# Nanobody swaps against a Streptomycetaceae serine protease

Target serine protease: MPWTHALTAAGLAVAAALGLPAQEAVPAASGSRLVLTLHSGESTSGRVQGSVVLECDPDGGSHPHPATACAALRAARGDLSAVRATRGVMCPMIYAPVTGEARGDWGGRTVRFTRTYGNRCSAAGESGGVFGF

Starting nanobody binder, numbered sequentially: QVQLVQSGGGLVQAGGSLRLSCAASVRSFPQEWIGWYRQAPGKQRELVADILKAMNPAYADSGKGRFTISRDNAKNTVYLQMNRLKPEDTAVYYCHATVPYKVMTAAWGQGTQVTVSS

In silico complex, binder last:
């Protein structure tokens, strides 16, 4: 009669196999979400060449290279003006300006950034890939 | 040294089409940045079209809707298809690429003349 205890132990083993800590529902990491836009010309009034969403921590969104872009922003602590250029990118010395715009949230801090780059290659390279879309 | 060798071009009547080619001499074609540029007499070299590594082509307004940039990675070649050509498209056309050869290296093609007559 007493082998019903084996079924009870199997039930506990299933709960342990699911093994997820009760702490799994910790508050979501203070993630970041930026809308990034490239405009033709020297201001944000130009034609939109492209617009993507960048999510960081976890990295994602519609940005084609979110891991690269998020790493560049993390190294600059979310300050787009402090982002380091990608090493070794050699852009043509051709003036075809684009204006990069970032709007959104970095770890709870509002981001509002605008910068004009000499061309689309420079926008991608000088922004560490943030404007590489 | 990395070489970009251009072909195509020549004389064509207005409304006609040409396809320019740009072939790289290295084992793998650049994954970062490839573009077509042009320079008319007395003018500065200007962007025509480019491809960023994520297959996101962009076009200058002068050629948008008429020009198409594409690449064939198996042939290490980039193309510029130019349709409905106009006399104002007359220029020397250049390709430019950054290529991974030991380190990232930039190169220009030798140029090819495109002449569009009315």
């Amino acid at each position: 009669m007493p082998w019903t205890h084996a079924l009870t132990a199997a039930g506990l083993a299933v709960a342990a196999a699911l093994g997820l800590p009760a702490q799994e529902a910790v508050p979501a990491a203070s993630g970041s979400r930026l809308v990034l836009t490239l405009h033709s010309g020297e201001s944000t009034s130009g034609r939109v060449q492209g617009s993507v969403v960048l999510e960081c921590d976890p990295d994602g969104g519609s940005h084609p290279h979110p891991a690269t872009a998020c790493a560049a922003l993390r190294a600059a602590r979310g300050d787009l003006s402090a982002v380091r250029a990608t090493r070794g990118v050699m852009c043509p010395m051709i003036y075809a300006p684009v204006t990069g715009e970032a709007r959104g949230d970095w770890g709870g801090r509002t981001v509002r950034f605008t910068r004009t780059y000499g061309n689309r290659c420079s926008a991608a390279g000088e922004s560490g890939g943030v404007f590489g879309f | 040294q990395v070489q970009l060798v251009q072909s195509g071009g020549g004389l064509v009547q207005a409304g006609g089409s040409l396809r320019l080619s740009c072939a790289a001499s290295v084992r793998s074609f650049p994954q970062e940045w490839i573009g077509w540029y042009r320079q008319a007499p007395g003018k500065q070299r200007e962007l025509v079209a480019d491809i960023l590594k994520a297959m996101n082509p962009a076009y200058a307004d002068s050629g948008k809707g008429r020009f198409t940039i594409s690449r064939d990675n198996a042939k290490n070649t980039v193309y510029l298809q130019m349709n409905r050509l106009k006399p104002e498209d007359t220029a020397v056309y250049y390709c430019h690429a950054t290529v991974p050869y030991k380190v990232m290296t930039a190169a220009w093609g030798q140029g090819t003349q495109v002449t569009v007559s009315s």

All structures and binding outcomes here are computed predictions, not measurements.

## Leucine 52 to aspartate, asparagine 56 to serine, methionine 104 to phenylalanine

Problem: Do these swaps make the binder bind the target better?

Solution: No, predicted binding is far worse. In the starting CDR2, Leu52 rests against target Arg120, Gly132 and Phe133, while Asn56 makes a backbone hydrogen bond to Arg120. Met104, in CDR3, grazes target Gly88 and Met90. The candidate cannot be placed reliably. Burying a charge at position 52 may be costly, but no swap is isolated.

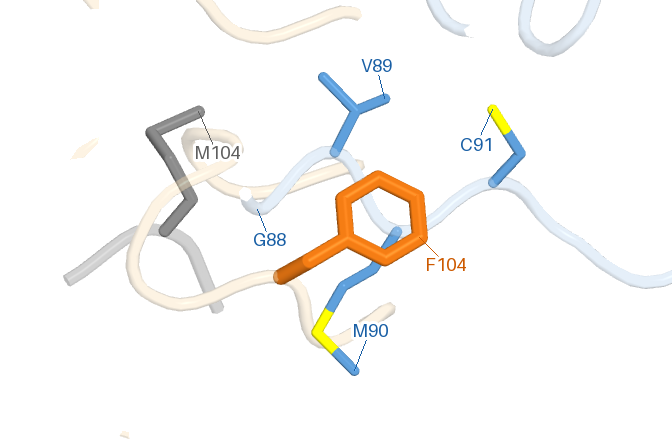
Methionine 104 (gray) to phenylalanine (orange), overlaid on the earlier pose beside target Gly88, Val89, Met90 and Cys91 (blue). Only one of the repeated predictions is pictured each time, with dashes for its possible hydrogen bonds; a bond that most other predictions lack is treated as absent in the text.

## Alanine 106 to serine

Problem: Would you expect this CDR3 swap to help the binder engage the target?

Solution: No, it is predicted to hinder engagement. Ala106 sits against target Met90, which serine only brushes. Binder Thr98 gains a hydrogen bond to Met90's backbone, but binder Trp108 loses target Pro92. A hydroxyl probably suits this greasy spot poorly.

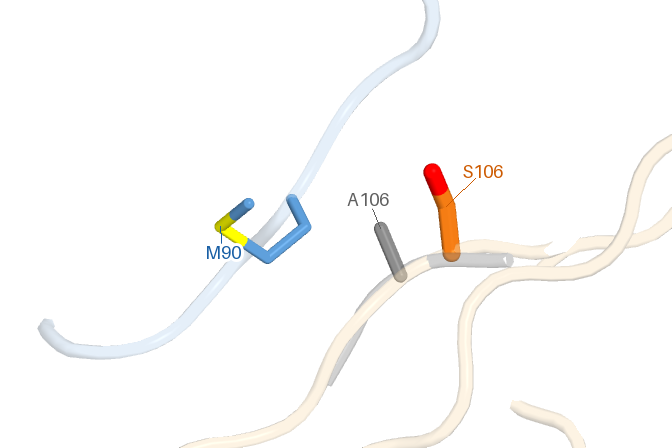
Alanine 106 to serine, beside target Met90.

## Alanine 54 to asparagine, asparagine 56 to glutamate, alanine 58 to tyrosine

Problem: Do these CDR2 swaps make this a weaker binder?

Solution: Yes, a far weaker one is predicted. In the incumbent, Ala54 skims target Pro64 and His65, while Asn56 and Ala58 both meet target Arg120. Tyrosine might crowd that arginine, but there is no trustworthy new pose to check.

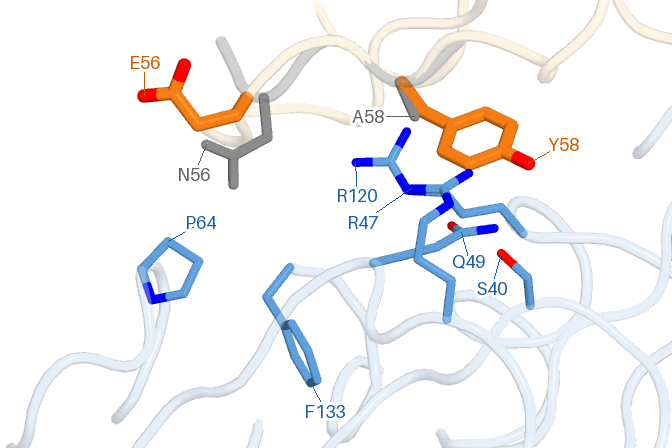
Alanine 58 to tyrosine and asparagine 56 to glutamate, overlaid on the earlier pose near target Gln49, Arg120 and Phe133.

## Lysine 53 to serine

Problem: Would this CDR2 swap leave the candidate binding any differently from the incumbent?

Solution: Yes, more weakly in the model. Lys53 lies against target His65, which serine seems too short to reach. The binder shifts, gaining contacts that include a hydrogen bond from its Glu32 to His65, but losing others, including its Asp61 salt bridge to target Arg47.

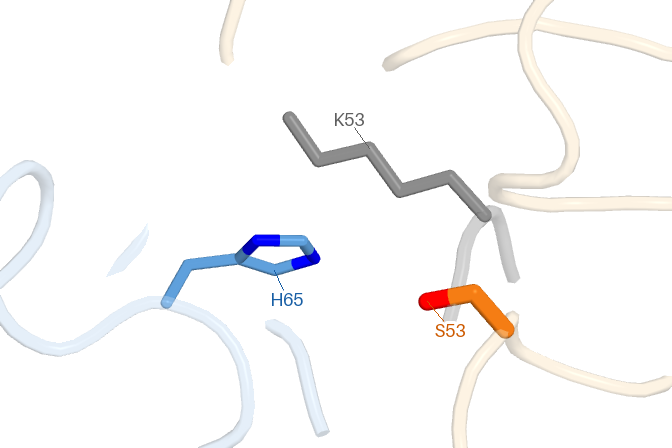
Lysine 53 to serine, beside target His65.

## Aspartate 50 to isoleucine, leucine 52 to glutamine, proline 57 to aspartate

Problem: Does this CDR2 combination improve binding?

Solution: No, predicted binding falls sharply. Target Arg120 forms a salt bridge with binder Asp50, leans on Leu52 and lightly touches Pro57. Isoleucine cannot pair with that charge, a plausible cause, though the swaps come together and yield no dependable pose.

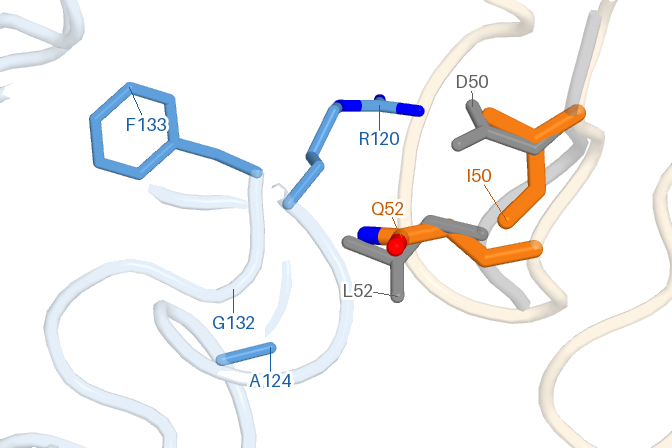
Leucine 52 to glutamine and aspartate 50 to isoleucine, overlaid on the earlier pose near target Arg120 and Phe133.

## Aspartate 50 to glycine, lysine 53 to glutamate, alanine 106 to valine

Problem: Should these swaps help the binder engage the target?

Solution: No, they are expected to hinder it greatly. The original residues meet target Arg120, His65 and Met90, respectively, and the candidate's placement is uncertain. Removing the salt bridge, reversing a charge and adding branched bulk could each contribute.

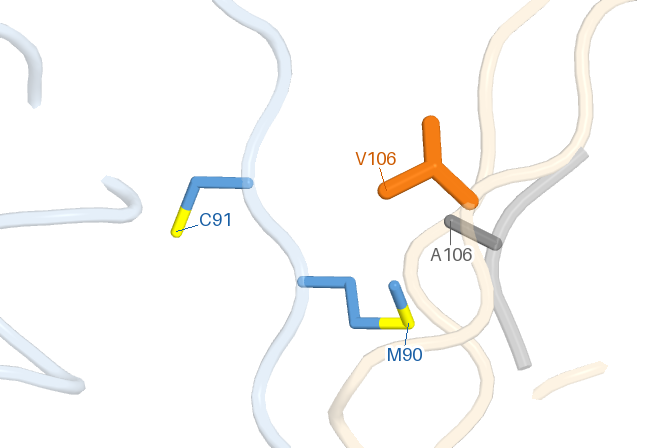
Alanine 106 to valine, overlaid on the earlier pose near target Met90 and Cys91.

## Leucine 52 to arginine, asparagine 56 to glutamine, methionine 104 to arginine

Problem: Might these swaps weaken the binder?

Solution: Yes, it is predicted to be much weaker. No reliable pose emerges. Arginine replaces a leucine lying against target Arg120, so charge repulsion is possible, but the changes at binder positions 56 and 104 may also matter.

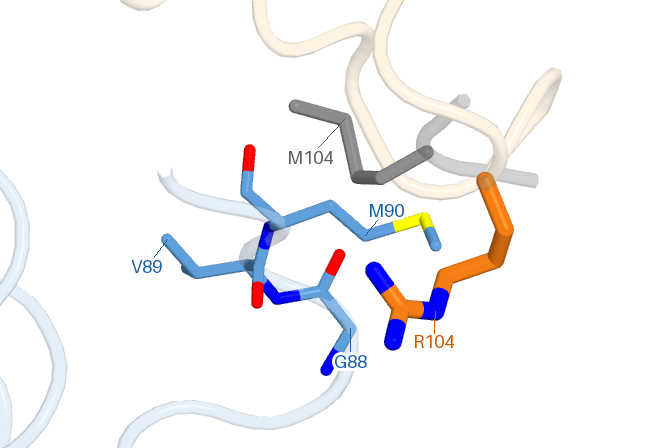
Methionine 104 to arginine, overlaid on the earlier pose near target Gly88, Val89 and Met90.

## Proline 100 to leucine

Problem: Would this CDR3 swap make the candidate bind differently from the incumbent?

Solution: No, essentially no differently, as modelled. Neither residue keeps a lasting target contact here, so the larger hydrophobic side chain apparently adds little. Proline stays.

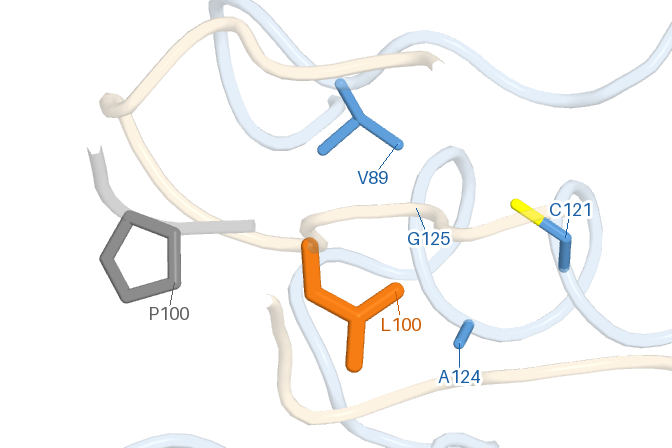
Proline 100 to leucine, with the old binder overlaid on the new pose near target Val89, Cys121 and Ala124.

## Glutamine 31 to leucine

Problem: Does this CDR1 swap make the binder bind better?

Solution: No, predicted binding stays about the same. Neither side chain consistently reaches the target. Binder Leu52 picks up target Cys121 without evident benefit, and glutamine is retained.

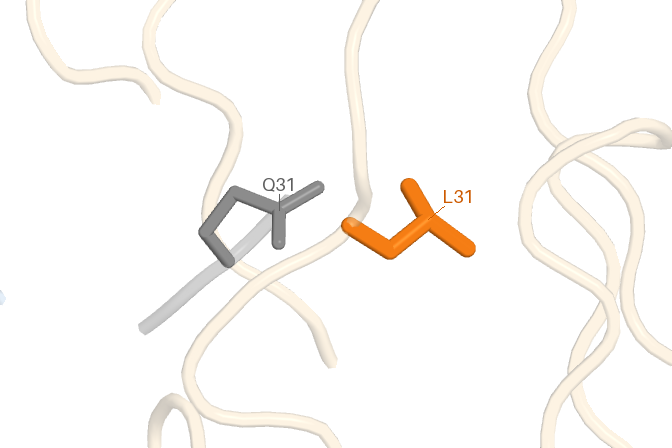
Glutamine 31 to leucine, with the old binder overlaid on the new pose and no target residue nearby.

## Alanine 58 to aspartate

Problem: Would you expect this CDR2 swap to aid engagement?

Solution: No, modelled engagement worsens. Aspartate keeps alanine's contact with target Arg120 and adds a salt bridge to target Arg47 and a hydrogen bond to target Gln49. These gains do not explain the result; perhaps stripping water from the carboxylate costs more than they repay.

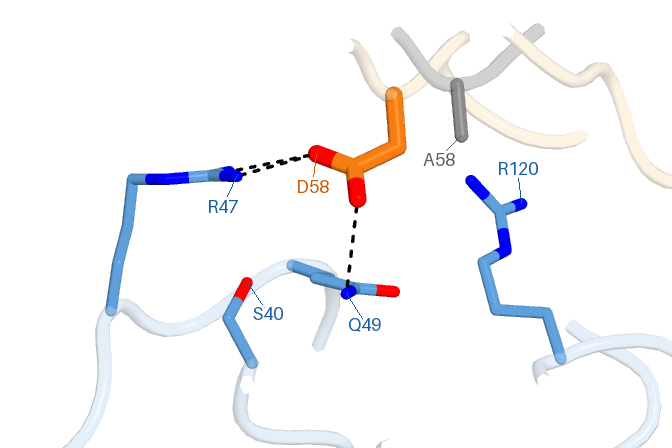
Alanine 58 to aspartate, among target Ser40, Arg47, Gln49 and Arg120.

## Aspartate 50 to tyrosine, leucine 52 to glutamine, threonine 98 to lysine

Problem: Is the binder weaker with these swaps?

Solution: Yes, far weaker by prediction. The acid that pairs with target Arg120 disappears, position 52 turns polar, and a charge replaces CDR3's Thr98 beside target Met90. Any of these could hurt, and the new contacts cannot be assigned.

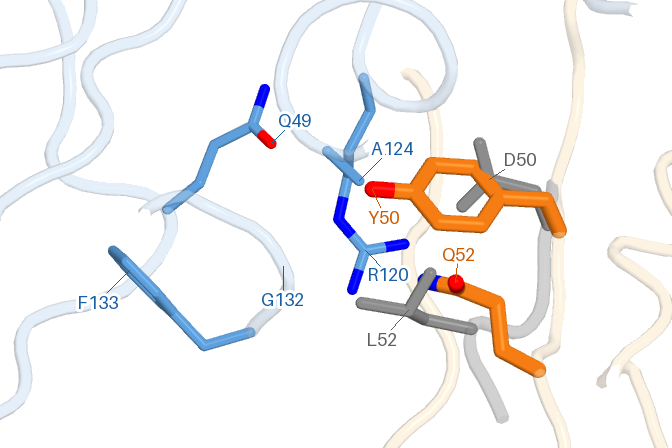
Leucine 52 to glutamine and aspartate 50 to tyrosine, overlaid on the earlier pose near target Arg120 and Phe133.

## Leucine 52 to tyrosine

Problem: Would this swap leave binding any different from the incumbent's?

Solution: No, computed binding is essentially unchanged. Tyrosine keeps target Gly132 but gives up leucine's packing against Arg120 and Phe133. A ring therefore seems tolerated, although the starting design remains the incumbent.

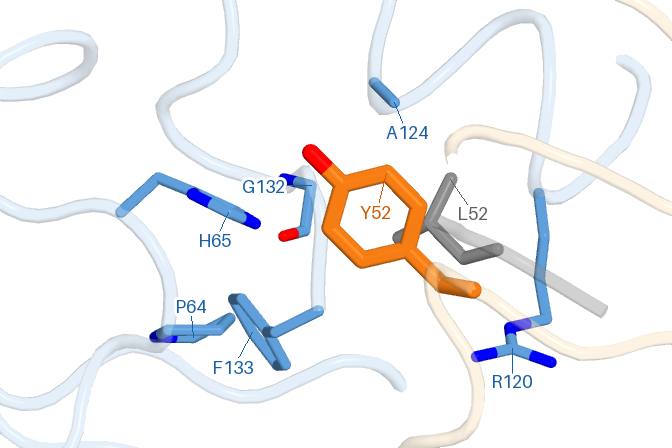
Leucine 52 to tyrosine, near target Arg120, Ala124, Gly132 and Phe133.

## Tryptophan 33 to tyrosine, leucine 52 to phenylalanine, proline 57 to threonine

Problem: Do these swaps improve binding to the target?

Solution: Yes, predicted binding goes up, and this candidate becomes the incumbent. Phe52 keeps leucine's partners and adds target Ala124. In CDR1, Tyr33 retains target Cys121 but loses tryptophan's contact with Arg120, while Thr57 only skims the target. The pose shifts: binder Glu32 hydrogen-bonds to target His65, and some contacts lapse, including the salt bridge to target Arg47. A nonpolar ring may fill the space at position 52 better, but no single swap can take the credit.

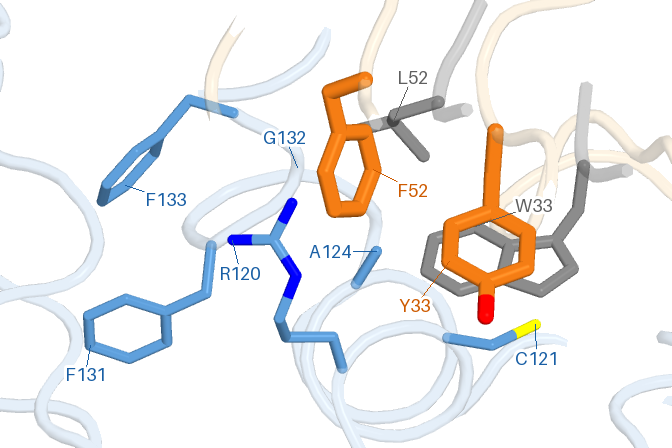
Leucine 52 to phenylalanine and tryptophan 33 to tyrosine, near target Arg120, Cys121, Ala124 and Phe133.

## Isoleucine 51 to methionine, histidine 96 to valine, alanine 106 to proline

Problem: Would you expect these swaps to help the new incumbent engage?

Solution: No, they are predicted to hinder it. The incumbent's His96 hydrogen-bonds to target Met90's backbone and lies against Pro92, while its Ala106 meets Met90. The candidate sits differently, with Val96 on target Ile94, Pro106 on target Met93 and Ile94, and Met51 lacking isoleucine's faint touch on target Arg120. Valine's side chain cannot hydrogen-bond, which may be part of the cost.

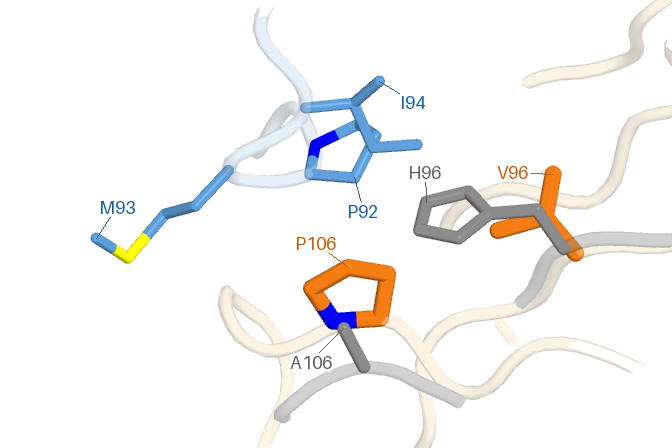
Histidine 96 to valine and alanine 106 to proline, with the old binder overlaid on the new pose near target Pro92, Met93 and Ile94.

## Threonine 57 to proline

Problem: Does restoring this proline make a weaker binder?

Solution: Not weaker; predicted to be stronger, in fact, so the swap is kept. Either residue only brushes the target, while binder Asn56 trades target Phe133 for Gly50. The contacts explain little, though proline's rigid ring may steady CDR2.

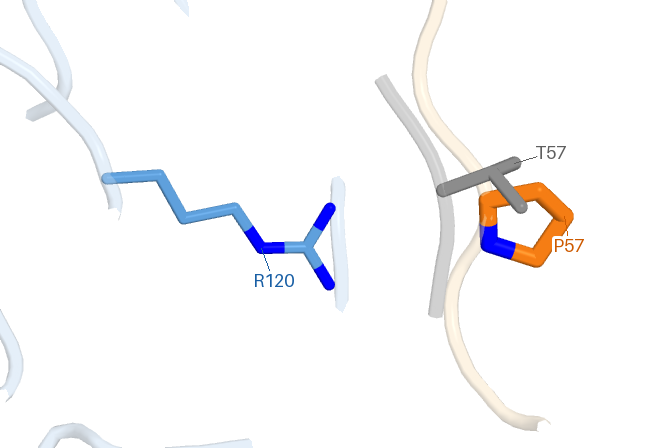
Threonine 57 to proline, near target Arg120.

## Serine 28 to leucine

Problem: Would this CDR1 swap leave the candidate binding differently from the incumbent?

Solution: Yes, more weakly by prediction, so serine stays. Neither residue holds a contact with the target, leaving the decline unexplained.

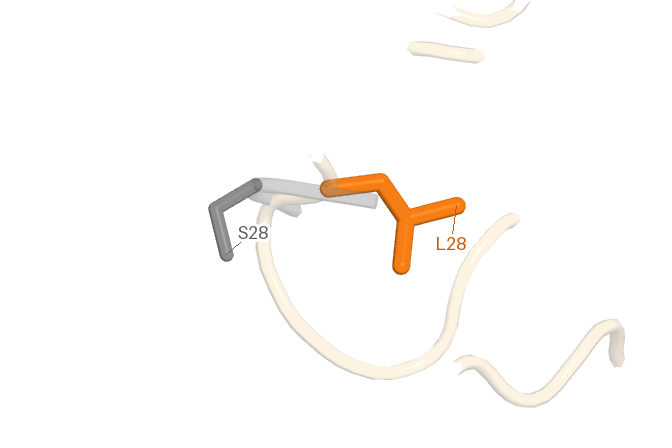
Serine 28 to leucine, with no target residue close enough to show.

## What this target wants from a binder

The best design overall: QVQLVQSGGGLVQAGGSLRLSCAASVRSFPQEYIGWYRQAPGKQRELVADIFKAMNPAYADSGKGRFTISRDNAKNTVYLQMNRLKPEDTAVYYCHATVPYKVMTAAWGQGTQVTVSS

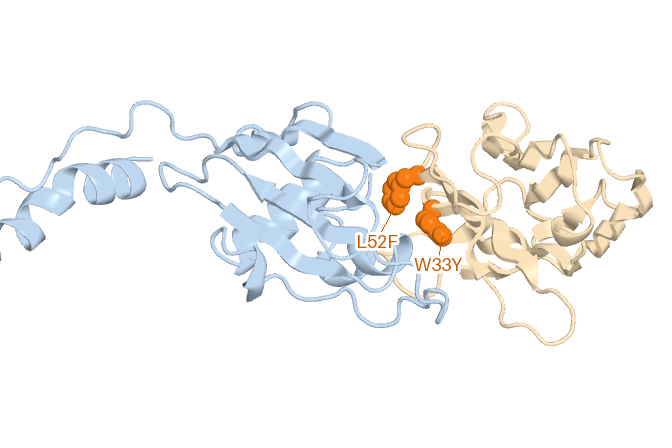
The final complex, target pale blue and binder pale orange, with the changed side chains, Tyr33 and Phe52, as orange spheres.

Only tryptophan 33 to tyrosine and leucine 52 to phenylalanine are carried through, and together they give far better predicted binding than the start.

The predictions favor a binder that surrounds target Arg120, with an acid at position 50, a backbone hydrogen bond from Asn56, and an aromatic ring at 33 that also covers target Cys121. Position 52 suits a large nonpolar side chain facing target Ala124, Gly132 and Phe133. In the final model, binder Glu32 and Tyr101 supply hydrogen bonds to target His65.

The target's hydrophobic loop favors close packing: binder Ala106 against Met90, and binder Tyr37, Arg45, His96 and Trp108 around Pro92 and Ile94.

The predictions also favor keeping Pro57 and avoiding serine at binder positions 53 or 106, aspartate at 58 and leucine at 28. Removing Asp50 or putting a charge or glutamine at 52 looks unfavorable too, although that evidence comes only from combined swaps.